The target is a plasmid stabilization system protein from Belliella.

Target sequence: MKPDYTVLFNPSVAQDINKNTEYFLNIVKNEKIKEKFLKSIEKTISNIKSNPFHYQIRYSNIRLIKVKPFQHLLHFWIDQEKLQLKIEGIFHPSQNPRDWEKRINH

Starting minibinder sequence: MTKEEKETMLRYIAIVEEAIKKRDLKKAKETLKKIAKYMKEHPAVASPDAKEVFQLVVNAANKGDFRIQGLLNAVKLSIKLQ

Folding the sequences together gives this model.
């Protein structure tokens, strides 16, 4: 059996979740989609816990997984010594500052 | 964390969510105080990170800002995934 990893949220990730929750409530105005987003995050984390090394490193030590069916990407890394999955952010790619910076710095 | 502690925390959080939905902000604040007390009496129910997130919830509520659904869900996730 694979080791059971502990999932860690820092407060900035909780603020990411809240920001996206408020977007669905205030801009999309759809509580059902908000509920689906939150359940999708929980499912995504469960998938990571069951096989964390399945996801390839994309930059630095960060691995990415899509929060299906949404386009949001969950950024995490694995502290194998401590058996910890450290979530660093949940971002929508169209609102990523890197995407905005690319358009400006041409 | 015991099963009873987990269920109690999730029940309290649900009461806060329902109170906010009904605009019963006094009930929401009262229940947040009960959660804070319960977490002090039961130190295993939340990780240090979850306790910090819960402090953000309390701070927002004290300012009258009840746009905290995602923060409450982050606390719930920490409880469910322990």
């Amino acid at each position: 059996m694979k080791p059971d990893y502990t999932v860690l949220f820092n407060p900035s990730v909780a603020q990411d979740i809240n920001k996206n929750t408020e977007y669905f409530l205030n801009i999309v105005k759809n509580e059902k989609i908000k509920e689906k987003f939150l359940k999708s995050i929980e499912k995504t984390i469960s998938n990571i816990k069951s096989n964390p090394f399945h996801y390839q490193i994309r930059y630095s030590n960060i691995r990415l997984i899509k929060v299906k069916p949404f386009q949001h990407l969950l950024h995490f890394w694995i502290d194998q010594e401590k058996l910890q999955l450290k979530i660093e952010g949940i971002f929508h790619p169209s609102q990523n500052p890197r995407d905005w910076e690319k358009r400006i710095n041409h | 964390m015991t099963k009873e502690e987990k269920e109690t925390m999730l029940r309290y959080i649900a009461i806060v969510e329902e109170a906010i939905k009904k605009r019963d902000l006094k009930k929401a604040k009262e229940t947040l105080k009960k959660i804070a007390k319960y977490m002090k009496e039961h130190p295993a129910v939340a990780s240090p990170d979850a306790k910090e997130v819960f402090q953000l919830v309390v701070n927002a509520a004290n300012k009258g800002d009840f746009r905290i659904q995602g923060l409450l869900n982050a606390v719930k996730l920490s409880i469910k995934l322990q």

Every structure here is a prediction, and every binding outcome is inferred from those structures rather than measured.

## Candidate 1: G70L

The starting design is the first template, the design on which replacements are made. G70L adds a side chain in binder helix 4, where the glycine backbone hydrogen-bonds to target N18. The candidate is predicted to bind much more weakly, and it cannot be placed on the target reliably. The helix probably lies too close to the target here to leave room for leucine.

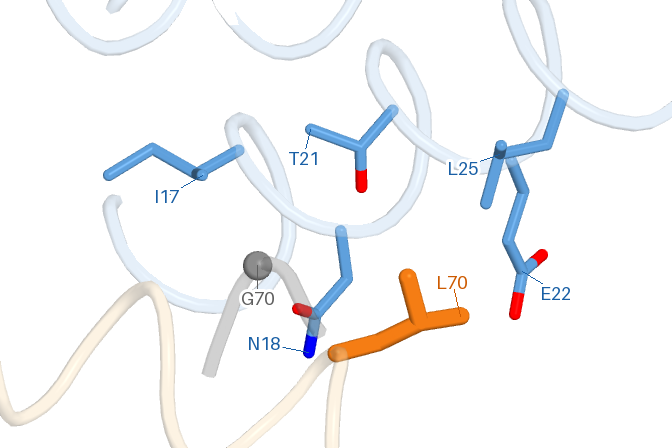
G70L, with the old residue in gray, the new one in orange, and target I17, N18, T21, E22 and L25 in blue. In every panel, a dashed line is a polar contact in that particular model; the text goes by what most predictions agree on, which may be fewer bonds.

## Candidate 2: S78I

Binder S78, in helix 4, only grazes target F9. Replacing it with isoleucine reduces predicted binding. No dependable pose emerges, so contacts cannot explain the loss, though a branched side chain may be too bulky for this spot.

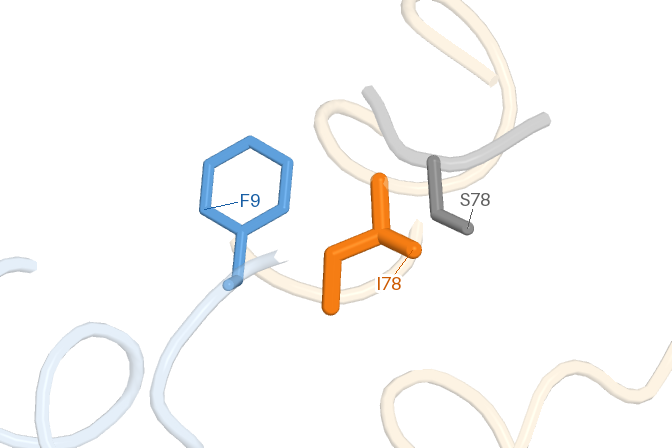
S78I beside target F9.

## Candidate 3: L56F/R67Q

Binder L56, in helix 3, rests against target P11 and Q15. The binder's loop residue R67 lies against target E22 and makes a backbone hydrogen bond to target N18. With both replaced, predicted binding is greatly reduced and the binder's placement becomes uncertain. The larger ring may crowd the interface, or the lost positive charge near E22 may matter, but the two effects cannot be separated.

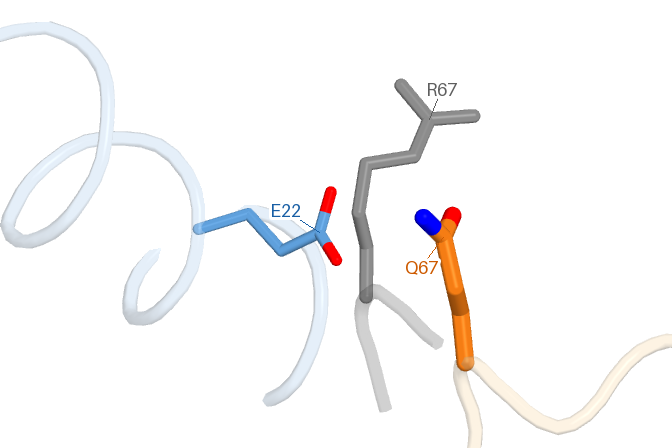
R67Q beside target E22.

## Candidate 4: L56M/Q69E

Methionine replaces binder L56, the neighbor of target P11 and Q15, while glutamate replaces Q69, which touches target T21 from helix 4. This candidate is predicted to bind more tightly and becomes the template.

M56 contacts Q15, and E69 keeps T21 while adding a salt bridge to target K34. The new charge pair is a plausible source of the gain, although the flexible methionine may also contribute.

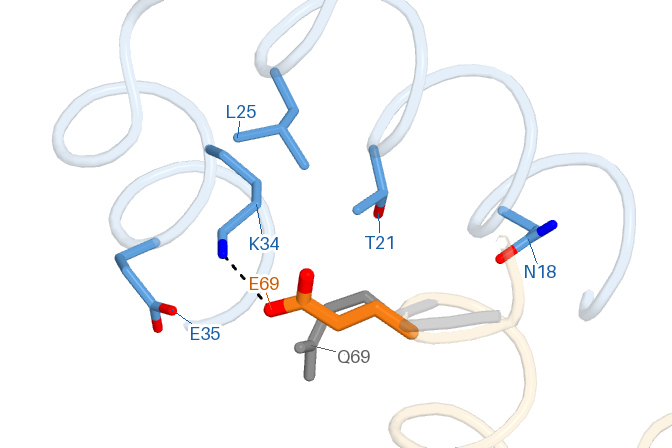
Q69E among target N18, T21, L25, K34 and E35.

## Candidate 5: A74E

In helix 4, binder A74 sits against target A14. Glutamate here sharply reduces predicted binding. The binder adopts a different pose, with E74 hydrogen-bonding to target H92 and the backbone of target Q71. A snug contact between alanines probably cannot hold a large charged group, and hydrogen bonds at another site do not make up for it.

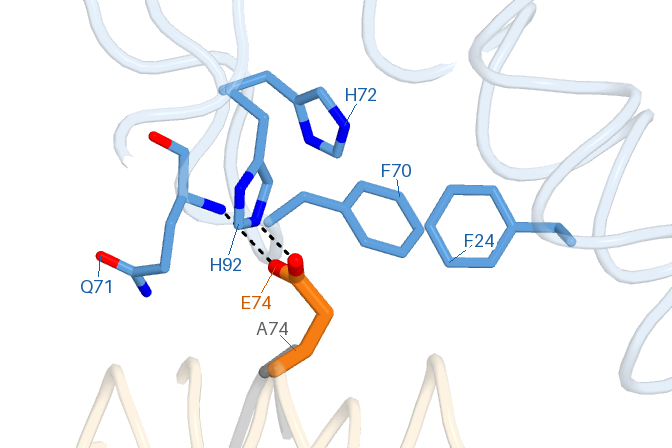
A74E, with the old binder laid onto the new pose, near target F24, F70, Q71, H72 and H92.

## Candidate 6: L81V

Near the end of helix 4, binder L81 leans on target I45 and makes a backbone hydrogen bond to target K49. The valine version is predicted to bind more weakly.

V81 keeps those contacts and also meets target V7, F9 and E42, but binder R67 loses its hold on target N18 and E22. Drawing a shorter side chain into place may shift the binder at the expense of the interface's other end.

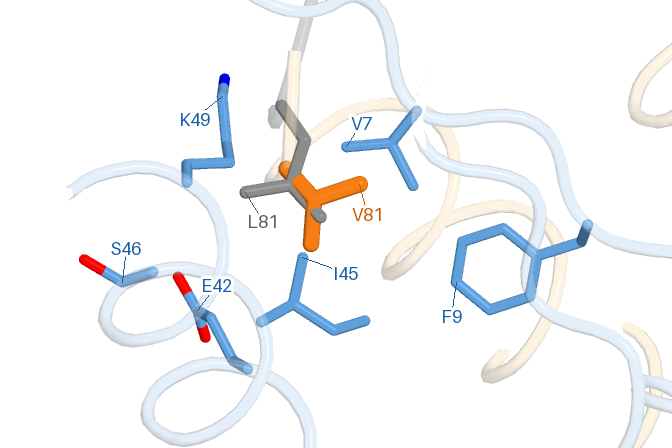
L81V with target V7, F9, E42, I45, S46 and K49.

## Candidate 7: L81W

Tryptophan now replaces the same leucine, next to target I45 and K49. Predicted binding is essentially unchanged, so the template keeps L81. W81 spreads over target V7, I45, S46 and K49, and its backbone hydrogen-bonds to that of V7. The cost of fitting so large a ring may cancel the benefit of wider contact.

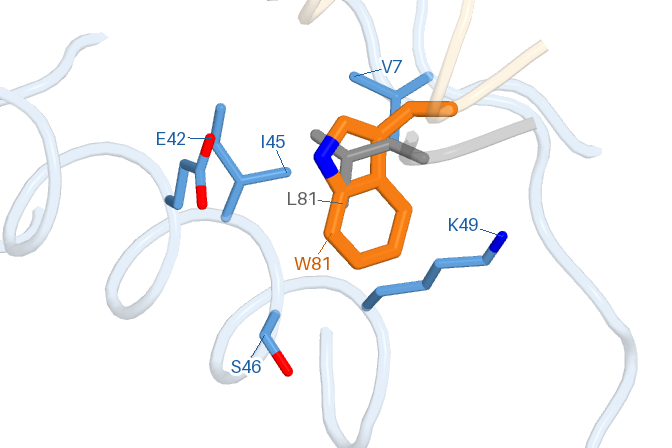
L81W with target V7, E42, I45, S46 and K49.

## Candidate 8: K80Y

Binder K80, in helix 4, forms a salt bridge with target E42. When tyrosine takes its place, predicted binding is greatly reduced. Y80 hardly reaches E42 and has no positive charge to offer it, which suggests that the salt bridge is an important anchor.

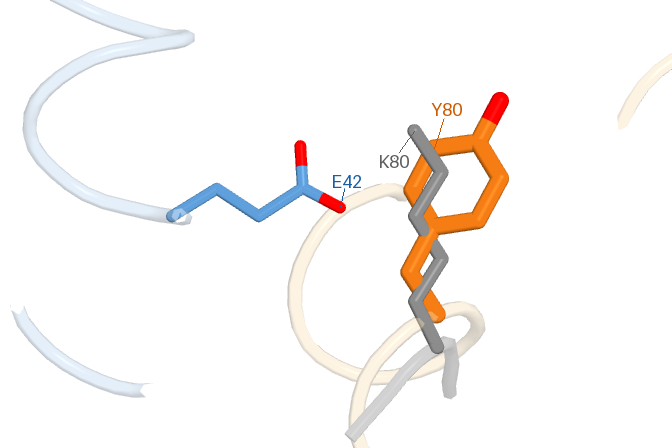
K80Y beside target E42.

## Candidate 9: L81F

This replacement puts phenylalanine where binder L81 meets target I45 and K49. The candidate is predicted to bind much more tightly, and F81 joins M56 and E69 in the template.

F81 lies against target V7, E42, I45 and S46, with a hydrogen bond between its backbone and V7's. Binder L77 also gains contact with I45. Tryptophan makes the same backbone bond without a gain, so fit is the likelier explanation: phenylalanine covers more surface than leucine or valine but needs less room than tryptophan.

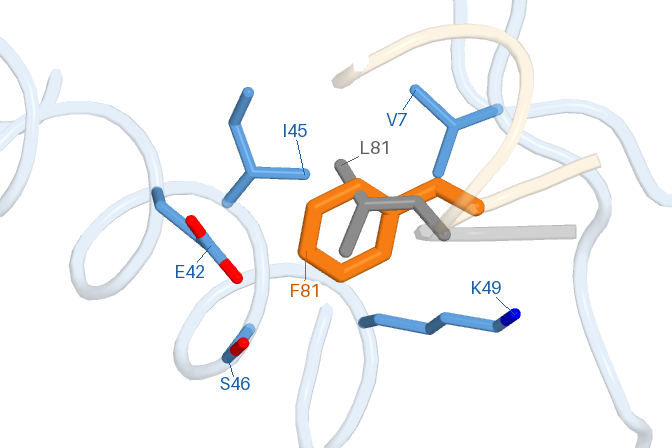
L81F with target V7, E42, I45, S46 and K49.

## Candidate 10: N73F

Binder N73 is a polar helix 4 residue resting on hydrophobic target L38. Phenylalanine improves predicted binding and is carried forward into the template. F73 touches both L38 and target I41, although some packing by binder M56, E69 and L77 is lost. A nonpolar ring probably suits this patch better than an amide, which gives up hydrogen bonds with water when buried.

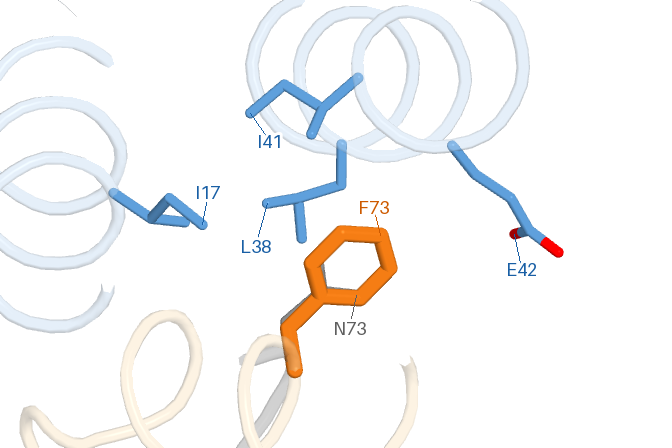
N73F with target I17, L38, I41 and E42.

## Candidate 11: I68V

Binder I68, in the loop before helix 4, makes only glancing contact with target N18. Shortening it to valine leaves predicted binding about the same, and the template stands. V68 is equally marginal to N18, so the missing methyl group probably contributes little.

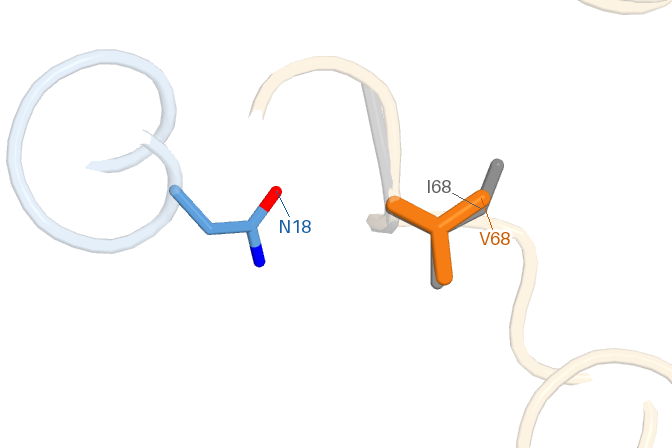
I68V beside target N18.

## Candidate 12: E52I

In helix 3, binder E52 lies against target P11. Isoleucine brings no appreciable change in predicted binding and is not retained. I52 still contacts P11, suggesting that this contact does not depend on charge.

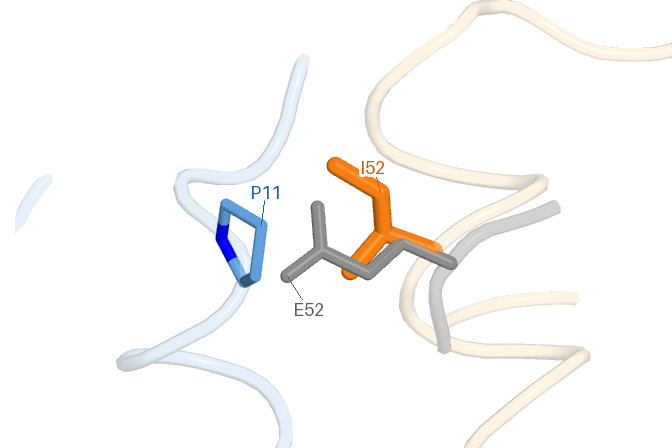
E52I beside target P11.

## Candidate 13: I68M

Methionine replaces binder I68, the loop residue that skims target N18. The candidate is predicted to bind about as tightly as the template, which stays in place. M68 brushes target N18 and E22, apparently too lightly for its extra reach to matter.

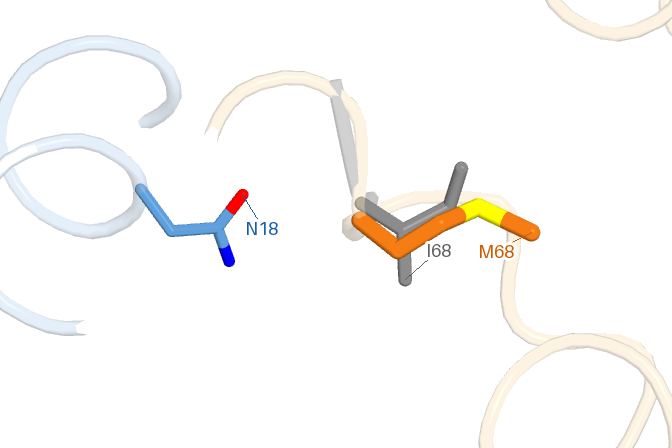
I68M beside target N18.

## Candidate 14: L77E/Q82I

Binder L77, in helix 4, presses against target F9 and E42, while the binder's terminal Q82 scarcely meets target T6. Together, the replacements greatly reduce predicted binding.

E77 keeps the same neighbors but brings a negative charge close to E42, and I82 remains on the fringe of T6. Binder S78 also loses contact with F9, as does binder F81 with E42. Charge repulsion is a likely contributor, though neither replacement is tested alone.

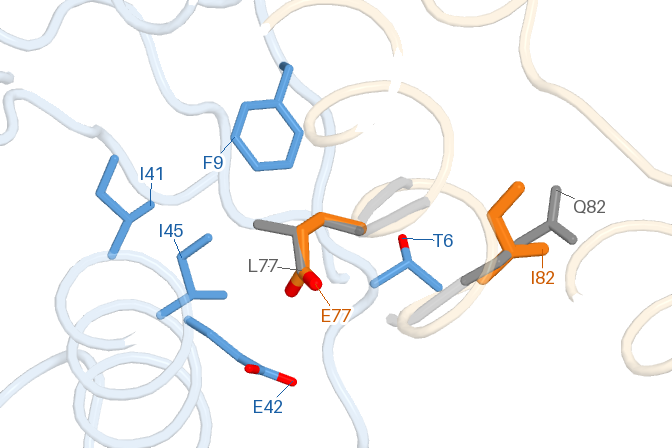
L77E/Q82I with target T6, F9, I41, E42 and I45.

## Candidate 15: F73L/F81Q

In the template, F73 covers target L38 and I41, and F81 contacts target V7, E42, I45, S46 and K49. With leucine and glutamine in their places, the candidate is predicted to bind far more weakly.

L73 still reaches L38 and I41. Q81 retains V7 and I45 and makes a backbone hydrogen bond to K49, but no longer lies against E42 or S46. Burying less nonpolar surface at either position, or both, could explain the loss.

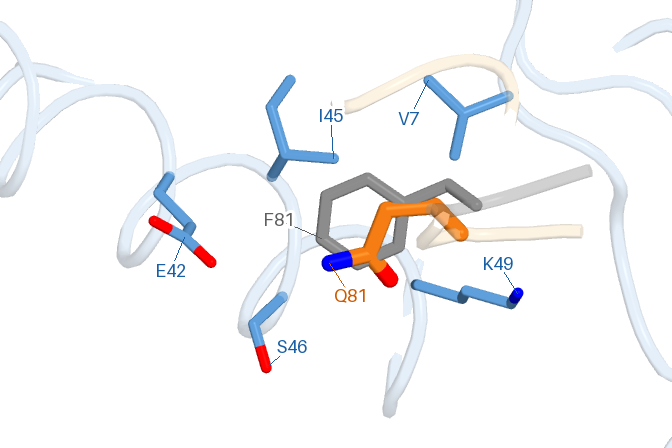
F81Q with target V7, E42, I45, S46 and K49.

## Candidate 16: E52Q

E52Q removes the charge from the binder residue beside target P11 while nearly preserving its shape. Predicted binding holds roughly steady, and the template keeps E52. Q52 touches P11 as glutamate and isoleucine do, which points to a tolerant position.

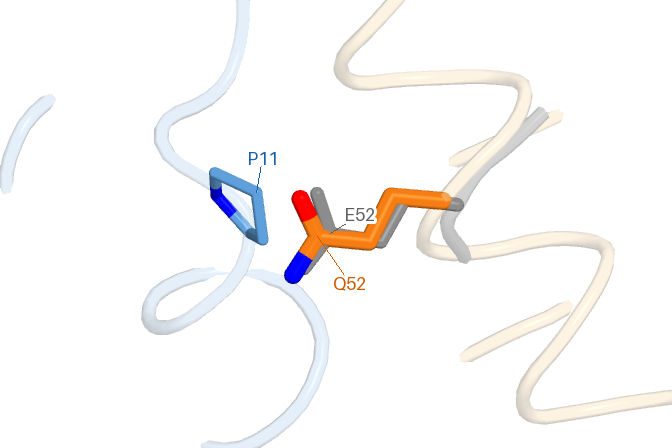
E52Q beside target P11.

## Candidate 17: Q82M

The binder's terminal Q82, in faint contact with target T6, becomes methionine. There is little difference in predicted binding, so the replacement is not kept. M82 also just grazes T6, probably because the chain end lies outside the closely packed interface.

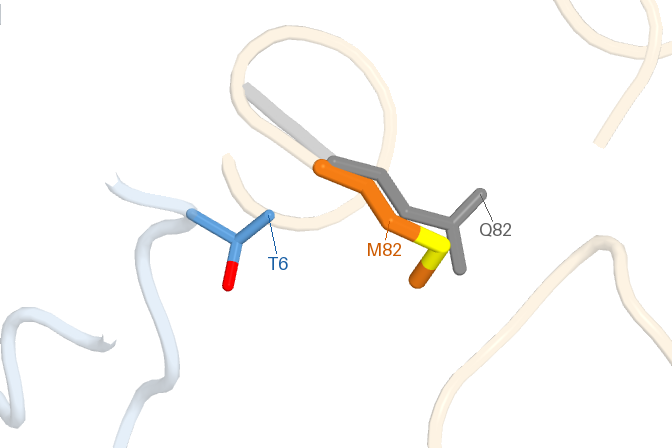
Q82M beside target T6.

## Candidate 18: F73W

F73W enlarges the binder ring that sits on target L38 and I41. Predicted binding is reduced. W73 keeps both partners and adds target I17, so the contacts alone do not explain the result. The larger ring may fit with some strain where phenylalanine sits comfortably.

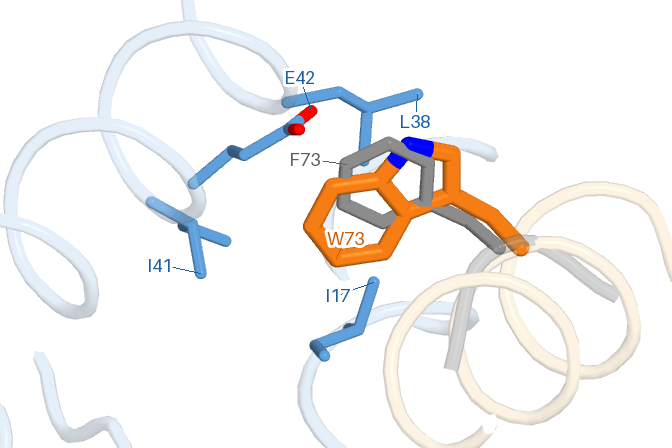
F73W with target I17, L38, I41 and E42.

## Candidate 19: I68L/F81Q

Leucine replaces binder I68 at the edge of target N18, and glutamine replaces binder F81 amid target V7, E42, I45, S46 and K49. This candidate is predicted to bind more weakly.

L68 stays peripheral. Q81 rests only on V7 and hydrogen-bonds to K49, while binder L77 loses contact with E42. Since other replacements at position 68 are neutral, the missing ring is the likelier cause, although F81Q is never tested alone.

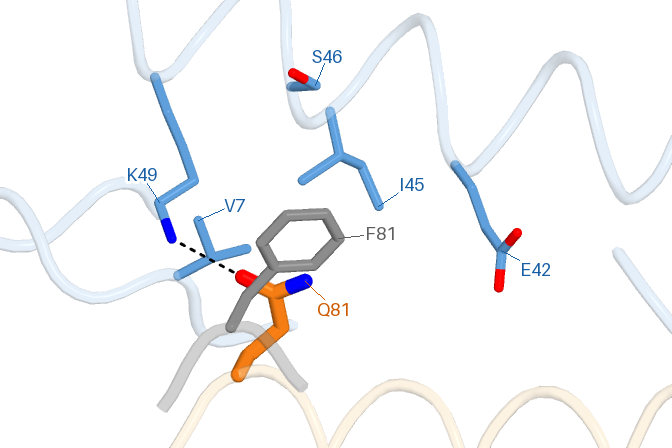
F81Q among target V7, E42, I45, S46 and K49.

## What the predictions favor

The best design is candidate 10, which carries L56M/Q69E/N73F/L81F. It has a confidently modelled interface and is predicted to bind much more tightly than the starting design.

Final sequence: MTKEEKETMLRYIAIVEEAIKKRDLKKAKETLKKIAKYMKEHPAVASPDAKEVFQMVVNAANKGDFRIEGLLFAVKLSIKFQ

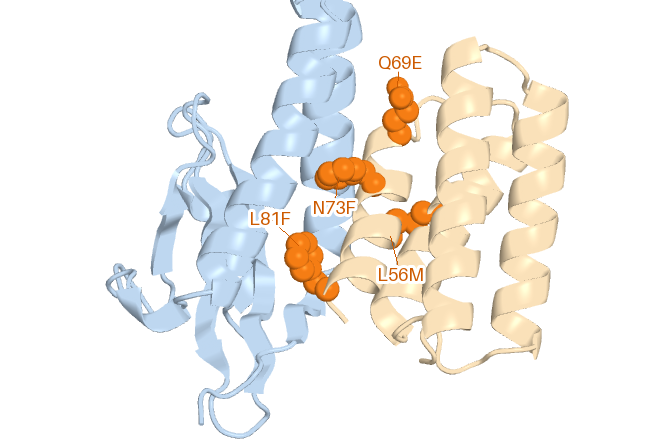
The final complex, with the target in pale blue, the binder in pale orange and the L56M/Q69E/N73F/L81F side chains as orange spheres.

Binder helix 4 carries most of the interface. The predictions favor phenylalanine at binder position 81, against target V7 and I45, and at position 73, against target L38 and I41. More bulk does not help, as tryptophan falls short of phenylalanine at both.

They also favor complementary charges: binder K80 opposite target E42, and binder E69 opposite target K34, although the gain with E69 is seen only together with M56. Binder position 77, between target F9 and E42, appears best kept hydrophobic, with acidic residues avoided.

Small side chains are preferred at binder G70, A74 and S78, which face target N18, A14 and F9 respectively. Bulk is best avoided there, as is the L56F/R67Q pair. Binder V53 and L71 also contact target A14, but their preferences are untested. Binder positions 52, 68 and 82 tolerate the single replacements tried, with no predicted gain.